User: The target is the ABC-type transport auxiliary lipoprotein component domain-containing protein from Enterobacterales.

Target sequence: MKRLLMTLLAVCLTACSSSESTKYYQLTTPQGGSSVAISTSTFGQQPKHLWVQSINVPDALASTGIAFQTSDVEYRLAEQNLWASPLDQQLQQTLVTNLSNLLPNWLVTNSTLKGDNDSLAVTVTAFQGRWDGHVLVKGYWIYQHQDDAVRRSFEQSVPLKDDGYPALVQALSQAWYQEAQQVASQISP

Starting minibinder sequence: SEEILERFSDEELREIMEMLERRARAADAAIDATRDGQRKDDLLELIMALQRLHGMMEQILERRRAQ

A model of the two together, with the target as the first chain:
Amino acid sequence: MKRLLMTLLAVCLTACSSSESTKYYQLTTPQGGSSVAISTSTFGQQPKHLWVQSINVPDALASTGIAFQTSDVEYRLAEQNLWASPLDQQLQQTLVTNLSNLLPNWLVTNSTLKGDNDSLAVTVTAFQGRWDGHVLVKGYWIYQHQDDAVRRSFEQSVPLKDDGYPALVQALSQAWYQEAQQVASQISP
Amino acid sequence: SEEILERFSDEELREIMEMLERRARAADAAIDATRDGQRKDDLLELIMALQRLHGMMEQILERRRAQ
């Protein structure tokens, strides 16, 4: 009796002194994608240049909590499972990385450079897990080449493979990679 | 695993899916009733697991209907 009470008291004291279990997440990119073609790009050669502009995200996605959609209209933002850096910055950085691997003959950047470039403006309107066991990555992009501009919508849905926030972040990363694949295929046929 | 779920009949799967829906709604309501952030995230993880299991059962029913 007294030993159980002492043990419970010790557990309560450690539980009370146990600090937060806050976890921080980053989007991931695939390792090694397709084989990178050997580029002959050297000083004096001009690869195609793509400027990936800052990603537009709605205010609901600008918060640090990872979003989960519990019904058609209801969202919950995690309080202890957070993006390690602002989501719009992670989206831009991973998109640049993914497009660089998918477009090996292009120079893909997150800032403009001297000379002519194509530009890509992306707006994300959904970036969350859903009640149906999938993640949803939705939005549109505008690609501009010289005076020509084209707008395309995207809606990538990836099933969750496991439970918990790590699996959610991995599925979101995969859906975002599928978006990069769509962009690459449509701007470089 | 999906192998275990395949052992249930269509009616049994639908009954389990309804129970999963009710438990997910109860967990969602419980989020509003707590102020503890870790508890809220634990309830969200429960909802994710219930909804993933529900989705696996839907896929089984869809495959059976297509046969």

Advisor: Every structure and outcome here is a computed prediction, with no experimental confirmation.

User: What does p.Met48Ile do to the starting binder?

Advisor: The modelled interface deteriorates sharply. Met48, on the binder's third helix, rests against the target's Phe68, Tyr165 and Leu168. The mutant cannot be placed reliably, so its contacts are unknown. Isoleucine is also hydrophobic, but it is shorter and branches near the backbone, so it probably cannot reach across this patch as flexible methionine does. The starting design remains the template, the best so far, on which each new swap is made.

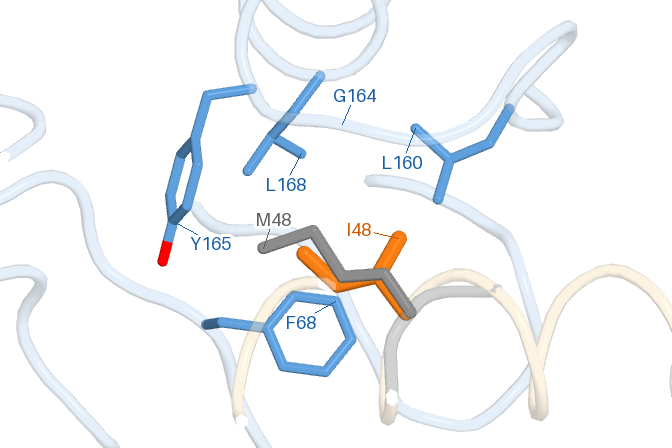
The p.Met48Ile mutant is laid onto the template's pose, with the old side chain gray, the new one orange, and target residues Phe68, Leu160, Gly164, Tyr165 and Leu168 blue. Only one of the repeated predictions is pictured each time, with dashes for its possible hydrogen bonds; the discussion ignores those that don't recur across predictions.

User: What about p.Asp32Ile?

Advisor: The modelled interface deteriorates. Asp32, on the binder's second helix, forms a salt bridge with target Arg76 while lying near the like-charged Glu74. The mutant has no dependable pose, but removing the negative charge plausibly costs more in attraction to Arg76 than it saves in repulsion from Glu74. The template keeps Asp32.

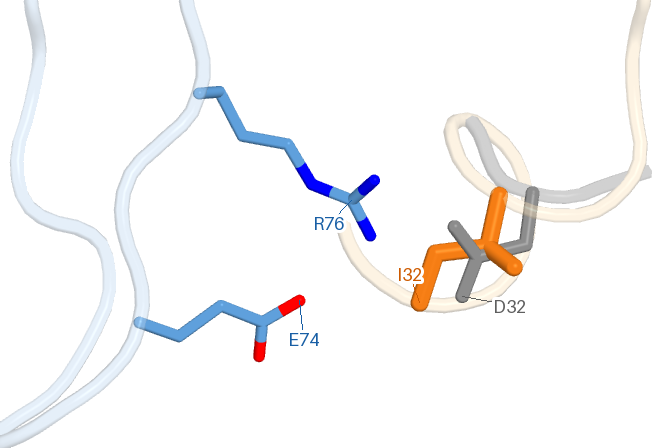
The p.Asp32Ile mutant is overlaid on the template's pose beside target Glu74 and Arg76.

User: How does p.Asp28Glu + p.Leu44Ala fare?

Advisor: With this pair, the modelled interface deteriorates. Binder Asp28 holds target Arg76 through a salt bridge and a hydrogen bond involving the backbone, while binder Leu44 leans on the same arginine. Glutamate keeps the charge but extends its reach, and alanine removes most of a hydrophobic side chain. Either could disturb the fit around Arg76, but the mutant's placement is uncertain and the effects cannot be separated. Neither swap is kept.

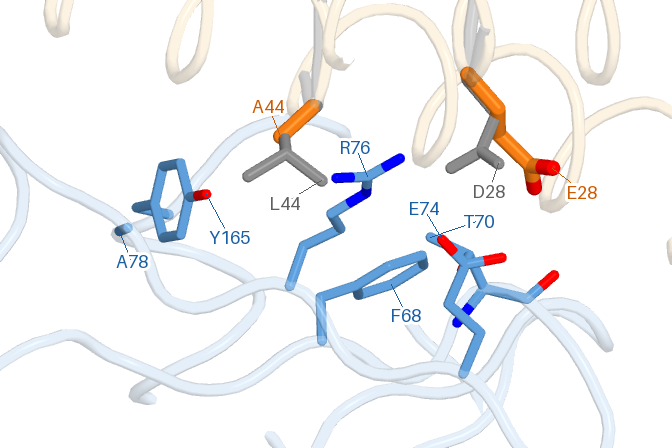
The p.Asp28Glu + p.Leu44Ala mutant is set on the template's pose, with target Phe68, Thr70, Glu74, Arg76, Ala78 and Tyr165.

User: And p.Asp32Trp?

Advisor: The modelled interface deteriorates greatly, and no trustworthy pose emerges. Like isoleucine, tryptophan cannot form the salt bridge to target Arg76, and its bulky ring may also be hard to accommodate among charged neighbours. The template stands.

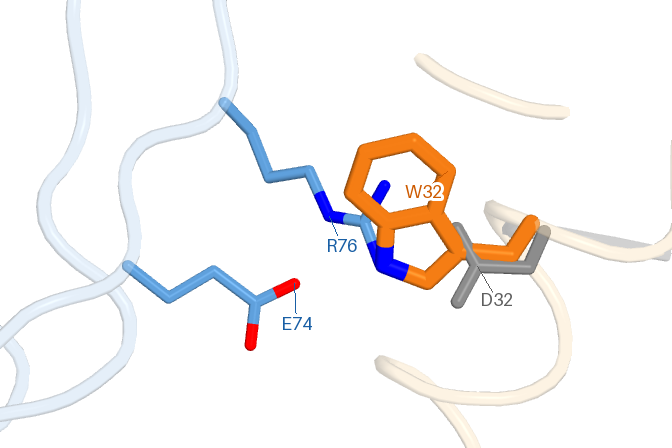
The p.Asp32Trp mutant is superimposed on the template's pose near target Glu74 and Arg76.

User: What happens with p.Gly55Tyr?

Advisor: The modelled interface improves. Gly55, on the binder's third helix, has no consistent contact with the target, whereas tyrosine reaches target Asp132 and His134. Binder Leu44 also picks up target Phe68, although binder Gln51 loses Phe68 and binder Arg52 loses target Leu160. The side chain probably helps by covering unused surface, and replacing glycine may also steady the helix. This mutant becomes the template.

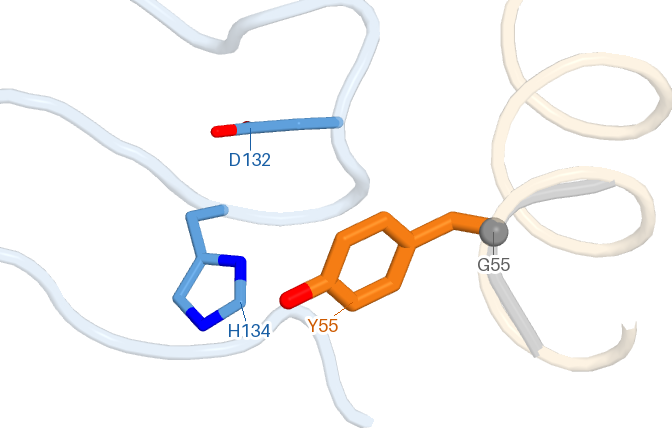
The p.Gly55Tyr swap appears with target Asp132 and His134, the previous binder laid onto the new pose.

User: With Tyr55 in place, what does p.Met48Ile do?

Advisor: The modelled interface again deteriorates steeply. Binder Met48 touches target Phe68 and Tyr165 in this template, and with isoleucine the binder finds no convincing placement. The added contact at position 55 apparently cannot compensate, so Met48 stays.

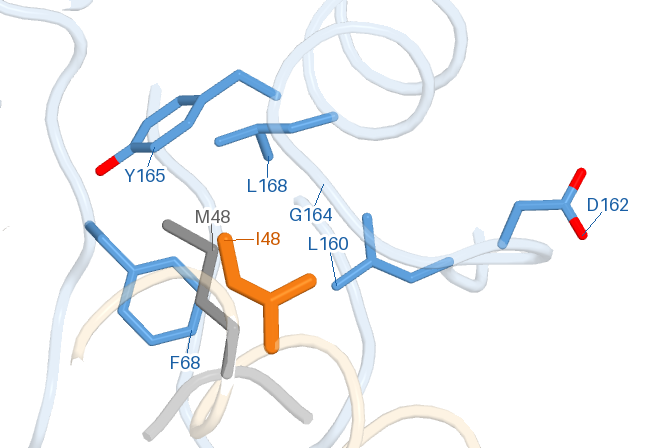
The p.Met48Ile swap is shown among target Phe68, Leu160, Asp162, Gly164, Tyr165 and Leu168.

User: What comes of p.Arg65Ala?

Advisor: The modelled interface is essentially unchanged. Position 65 lies near the end of the binder's third helix, and neither side chain engages the target consistently. Elsewhere, binder Glu12 gains a salt bridge to target Lys2, binder Gln38 meets target Glu20, and binder Leu44 loses target Phe68, to no clear net effect. The template retains Arg65.

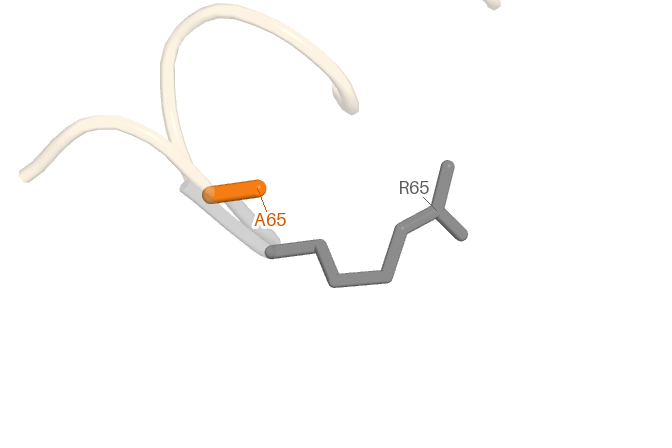
The p.Arg65Ala swap is shown with no target residue close enough to draw.

User: How about p.Asp32Val + p.Gln51Asn?

Advisor: Here the modelled interface deteriorates. Binder Val32 only grazes target Arg76, so the salt bridge is gone, and binder Asp28 loses its backbone hydrogen bond with that arginine. Binder Asn51 still touches target Trp131 but lacks the hydrogen bond that Gln51 makes to the backbone of target Thr70. Binder Arg52 regains target Leu160. The earlier swaps at position 32 make the lost charge a reasonable suspect, though this pair cannot settle it. Both are dropped.

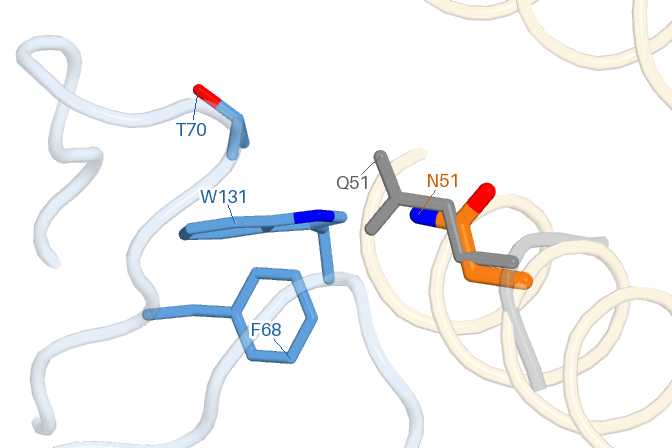
The p.Gln51Asn swap is drawn with target Phe68, Thr70 and Trp131.

User: What does p.Ile47Val give?

Advisor: The modelled interface improves substantially. At this position on the binder's third helix, both isoleucine and valine merely brush target Thr70. The contacts change elsewhere: binder Met48 adds target Gly164, and binder Tyr55 adds target Gly133. Trimming a methyl group may let the helix settle more closely, but the contacts do not fully explain so large a gain. Val47 joins Tyr55 in the template.

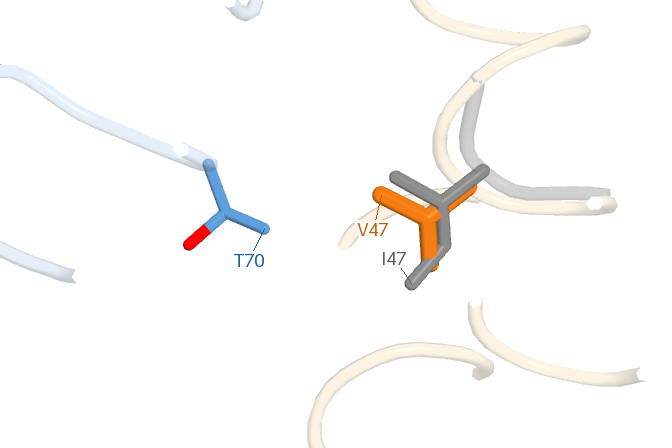
The p.Ile47Val swap is pictured next to target Thr70.

User: And p.Met48Ile on the Val47 template?

Advisor: The modelled interface deteriorates severely. Binder Met48 spans target Phe68, Gly164, Tyr165 and Leu168, while isoleucine retains only Phe68, which supports the idea that reach matters here. Binder Phe8 and Glu12 also lose contacts with the target's N-terminus. The swap is discarded.

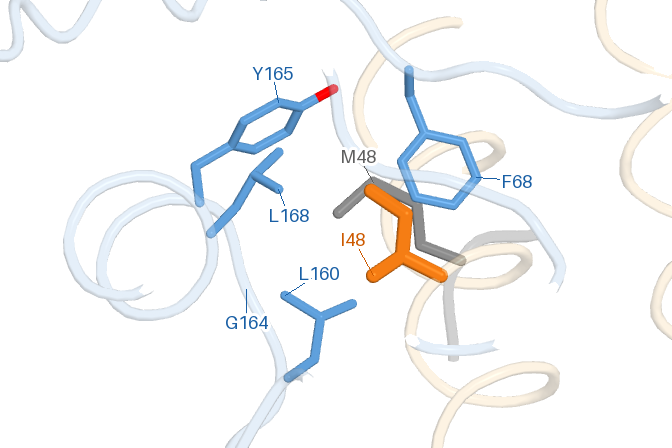
The p.Met48Ile swap is seen with target Phe68, Leu160, Gly164, Tyr165 and Leu168.

User: What is the effect of p.Ile31Leu?

Advisor: The modelled interface deteriorates by a wide margin. Ile31, on the binder's second helix, lies against target Arg76, and so does leucine, so that contact alone does not explain the result. Binder Lys40 gains packing with target Glu79, but binder Met48, Tyr55 and Phe8 lose target Tyr165, Gly133 and Met1, respectively. The different branching may shift how the helices sit. The template keeps Ile31.

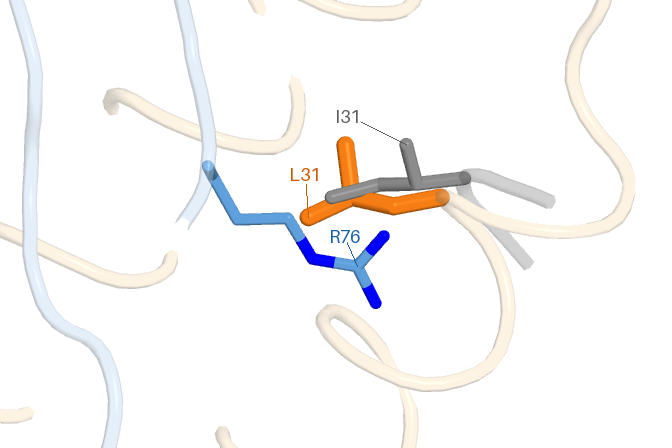
The p.Ile31Leu swap is shown alongside target Arg76.

User: How does p.Asp41Leu turn out?

Advisor: The modelled interface deteriorates drastically. Asp41, on the binder's third helix, nestles against the target loop at Ala78, Glu79 and Gln80. It hydrogen bonds to the backbone of Glu79, Gln80 and Asn81, and to the Asn81 side chain. The mutant's pose is unresolved, but leucine's side chain cannot accept hydrogen bonds, so it likely removes a polar anchor. Asp41 stays.

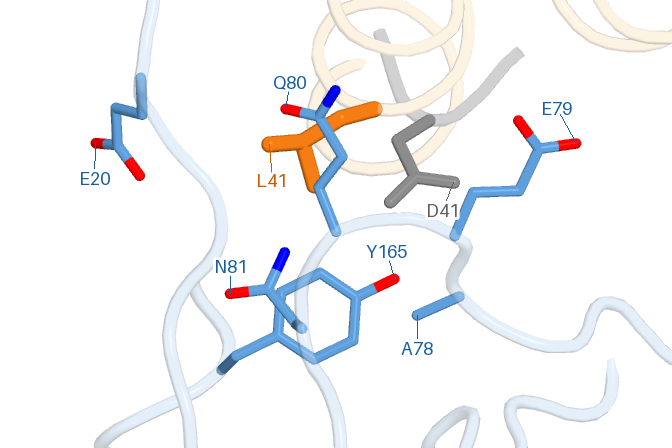
The p.Asp41Leu swap is displayed with target Glu20, Ala78, Glu79, Gln80, Asn81 and Tyr165.

User: What about p.Asp28Gln + p.Gln51Leu?

Advisor: Together, they make the modelled interface deteriorate markedly. Neutral Gln28 on the binder only skims target Thr70, Glu74 and Arg76, giving up the salt bridge and hydrogen bond to Arg76. Binder Leu51 stays against target Trp131 but loses the hydrogen bond to Thr70. Binder Tyr55 also loses target Gly133, and contacts with target Met1 disappear. The weaker hold on Arg76 is a plausible cause, though neither swap is isolated. The template is unchanged.

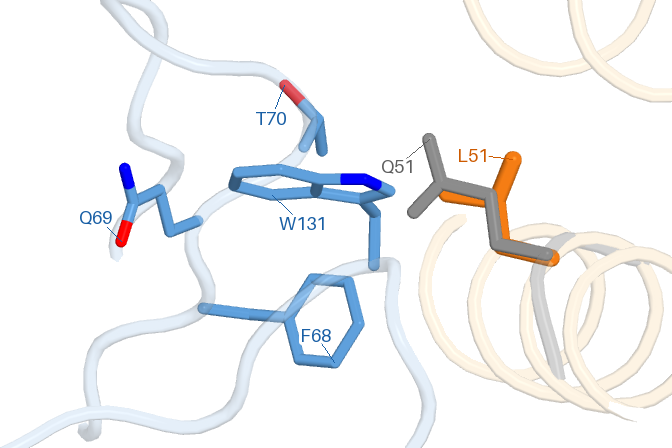
The p.Gln51Leu swap is drawn near target Phe68, Gln69, Thr70 and Trp131.

User: And p.Gln51Ala + p.Tyr55Met?

Advisor: The modelled interface improves, and the binder shifts its pose. Binder Ala51 keeps the contact with target Trp131 without bonding to Thr70, so that hydrogen bond is dispensable, at least in this combination. Binder Met55 retains target Gly133 and His134 and trades Asp132 for Pro159. Binder Glu45, Val47 and Arg52 gain target Gly164, Phe68 and Lys161, respectively, while binder Phe8 and Glu12 lose contacts with the target's N-terminus.

A small residue at 51 with a flexible one at 55 may allow a snugger fit, but neither can take the credit alone. Both enter the template.

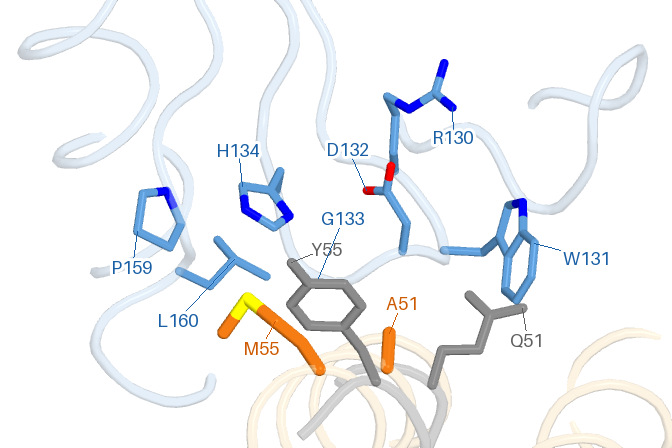
The p.Gln51Ala + p.Tyr55Met swaps are shown with target Arg130, Trp131, Asp132, Gly133, His134, Pro159 and Leu160.

User: What does p.Met48Ile do alongside Ala51 and Met55?

Advisor: The modelled interface deteriorates, though less steeply than with this swap before. Isoleucine keeps target Phe68 but loses methionine's contacts with Tyr165 and Leu168. A new backbone hydrogen bond between binder Asp41 and target Tyr165 does not appear to make up the difference. Met48 is retained.

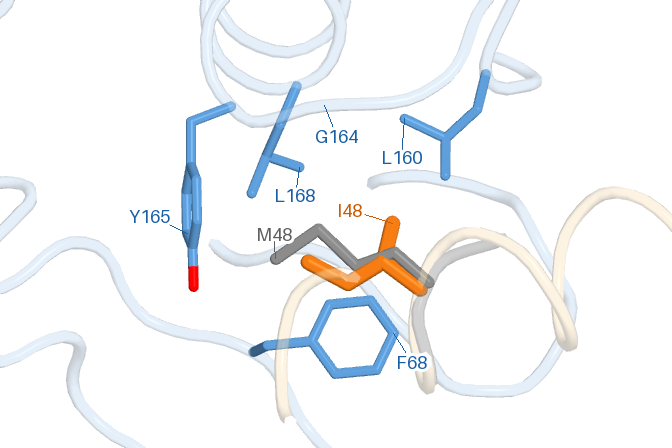
The p.Met48Ile swap is viewed against target Phe68, Leu160, Gly164, Tyr165 and Leu168.

User: How does p.Leu46Ile fare?

Advisor: The modelled interface holds about level. Neither side chain at this position on the binder's third helix makes lasting contact with the target, which probably explains why the branching matters little. The template keeps Leu46.

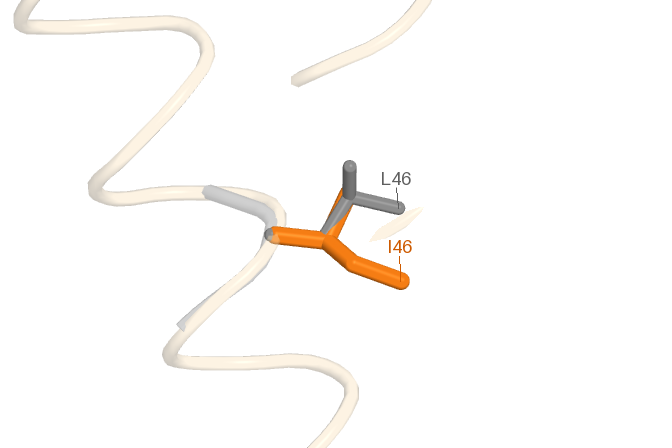
The p.Leu46Ile swap is pictured with no target residue near enough to include.

User: Which design is best overall, and what does this target want from a binder?

Advisor: The best carries p.Ile47Val + p.Gln51Ala + p.Gly55Met relative to the start. Its modelled interface improves greatly on the original, and its pose is predicted with confidence.

Final sequence: SEEILERFSDEELREIMEMLERRARAADAAIDATRDGQRKDDLLELVMALARLHMMMEQILERRRAQ

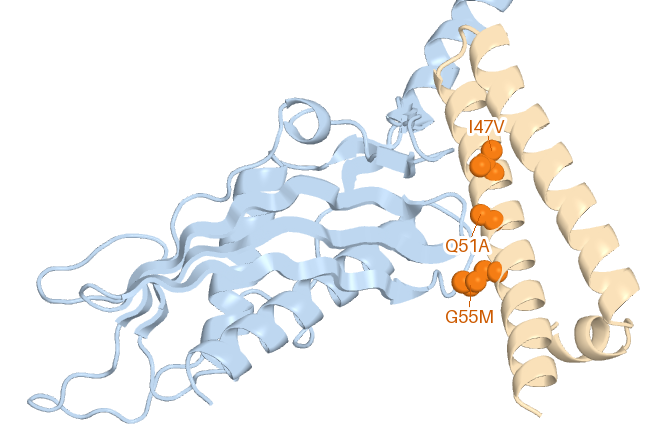
The whole final complex is shown with the target pale blue, the binder pale orange, and side chains that differ from the start as orange spheres.

The predictions favor acidic residues at binder positions 28 and 32 facing target Arg76, with Ile31 and Leu44 lying against that arginine. They favor aspartate at 41 for hydrogen bonding to the target's Glu79 to Asn81 loop, and long, flexible methionine at 48 across target Phe68, Tyr165 and Leu168. Binder Lys40 and Arg52 form salt bridges with target Glu79 and Asp163, although no swap tests them.

They also favor valine over isoleucine at binder position 47, and a side chain at 55 that reaches the target surface around His134. The best combination pairs methionine there with a small alanine at 51, beside target Trp131.

The swaps to avoid, by these predictions, are hydrophobic replacements for binder Asp32 or Asp41, isoleucine at 48 and leucine at 31. Changes to Asp28 or Leu44 also look risky, though they appear only in paired swaps. At binder positions 46 and 65, which lack steady target contact, the swaps tried make little difference.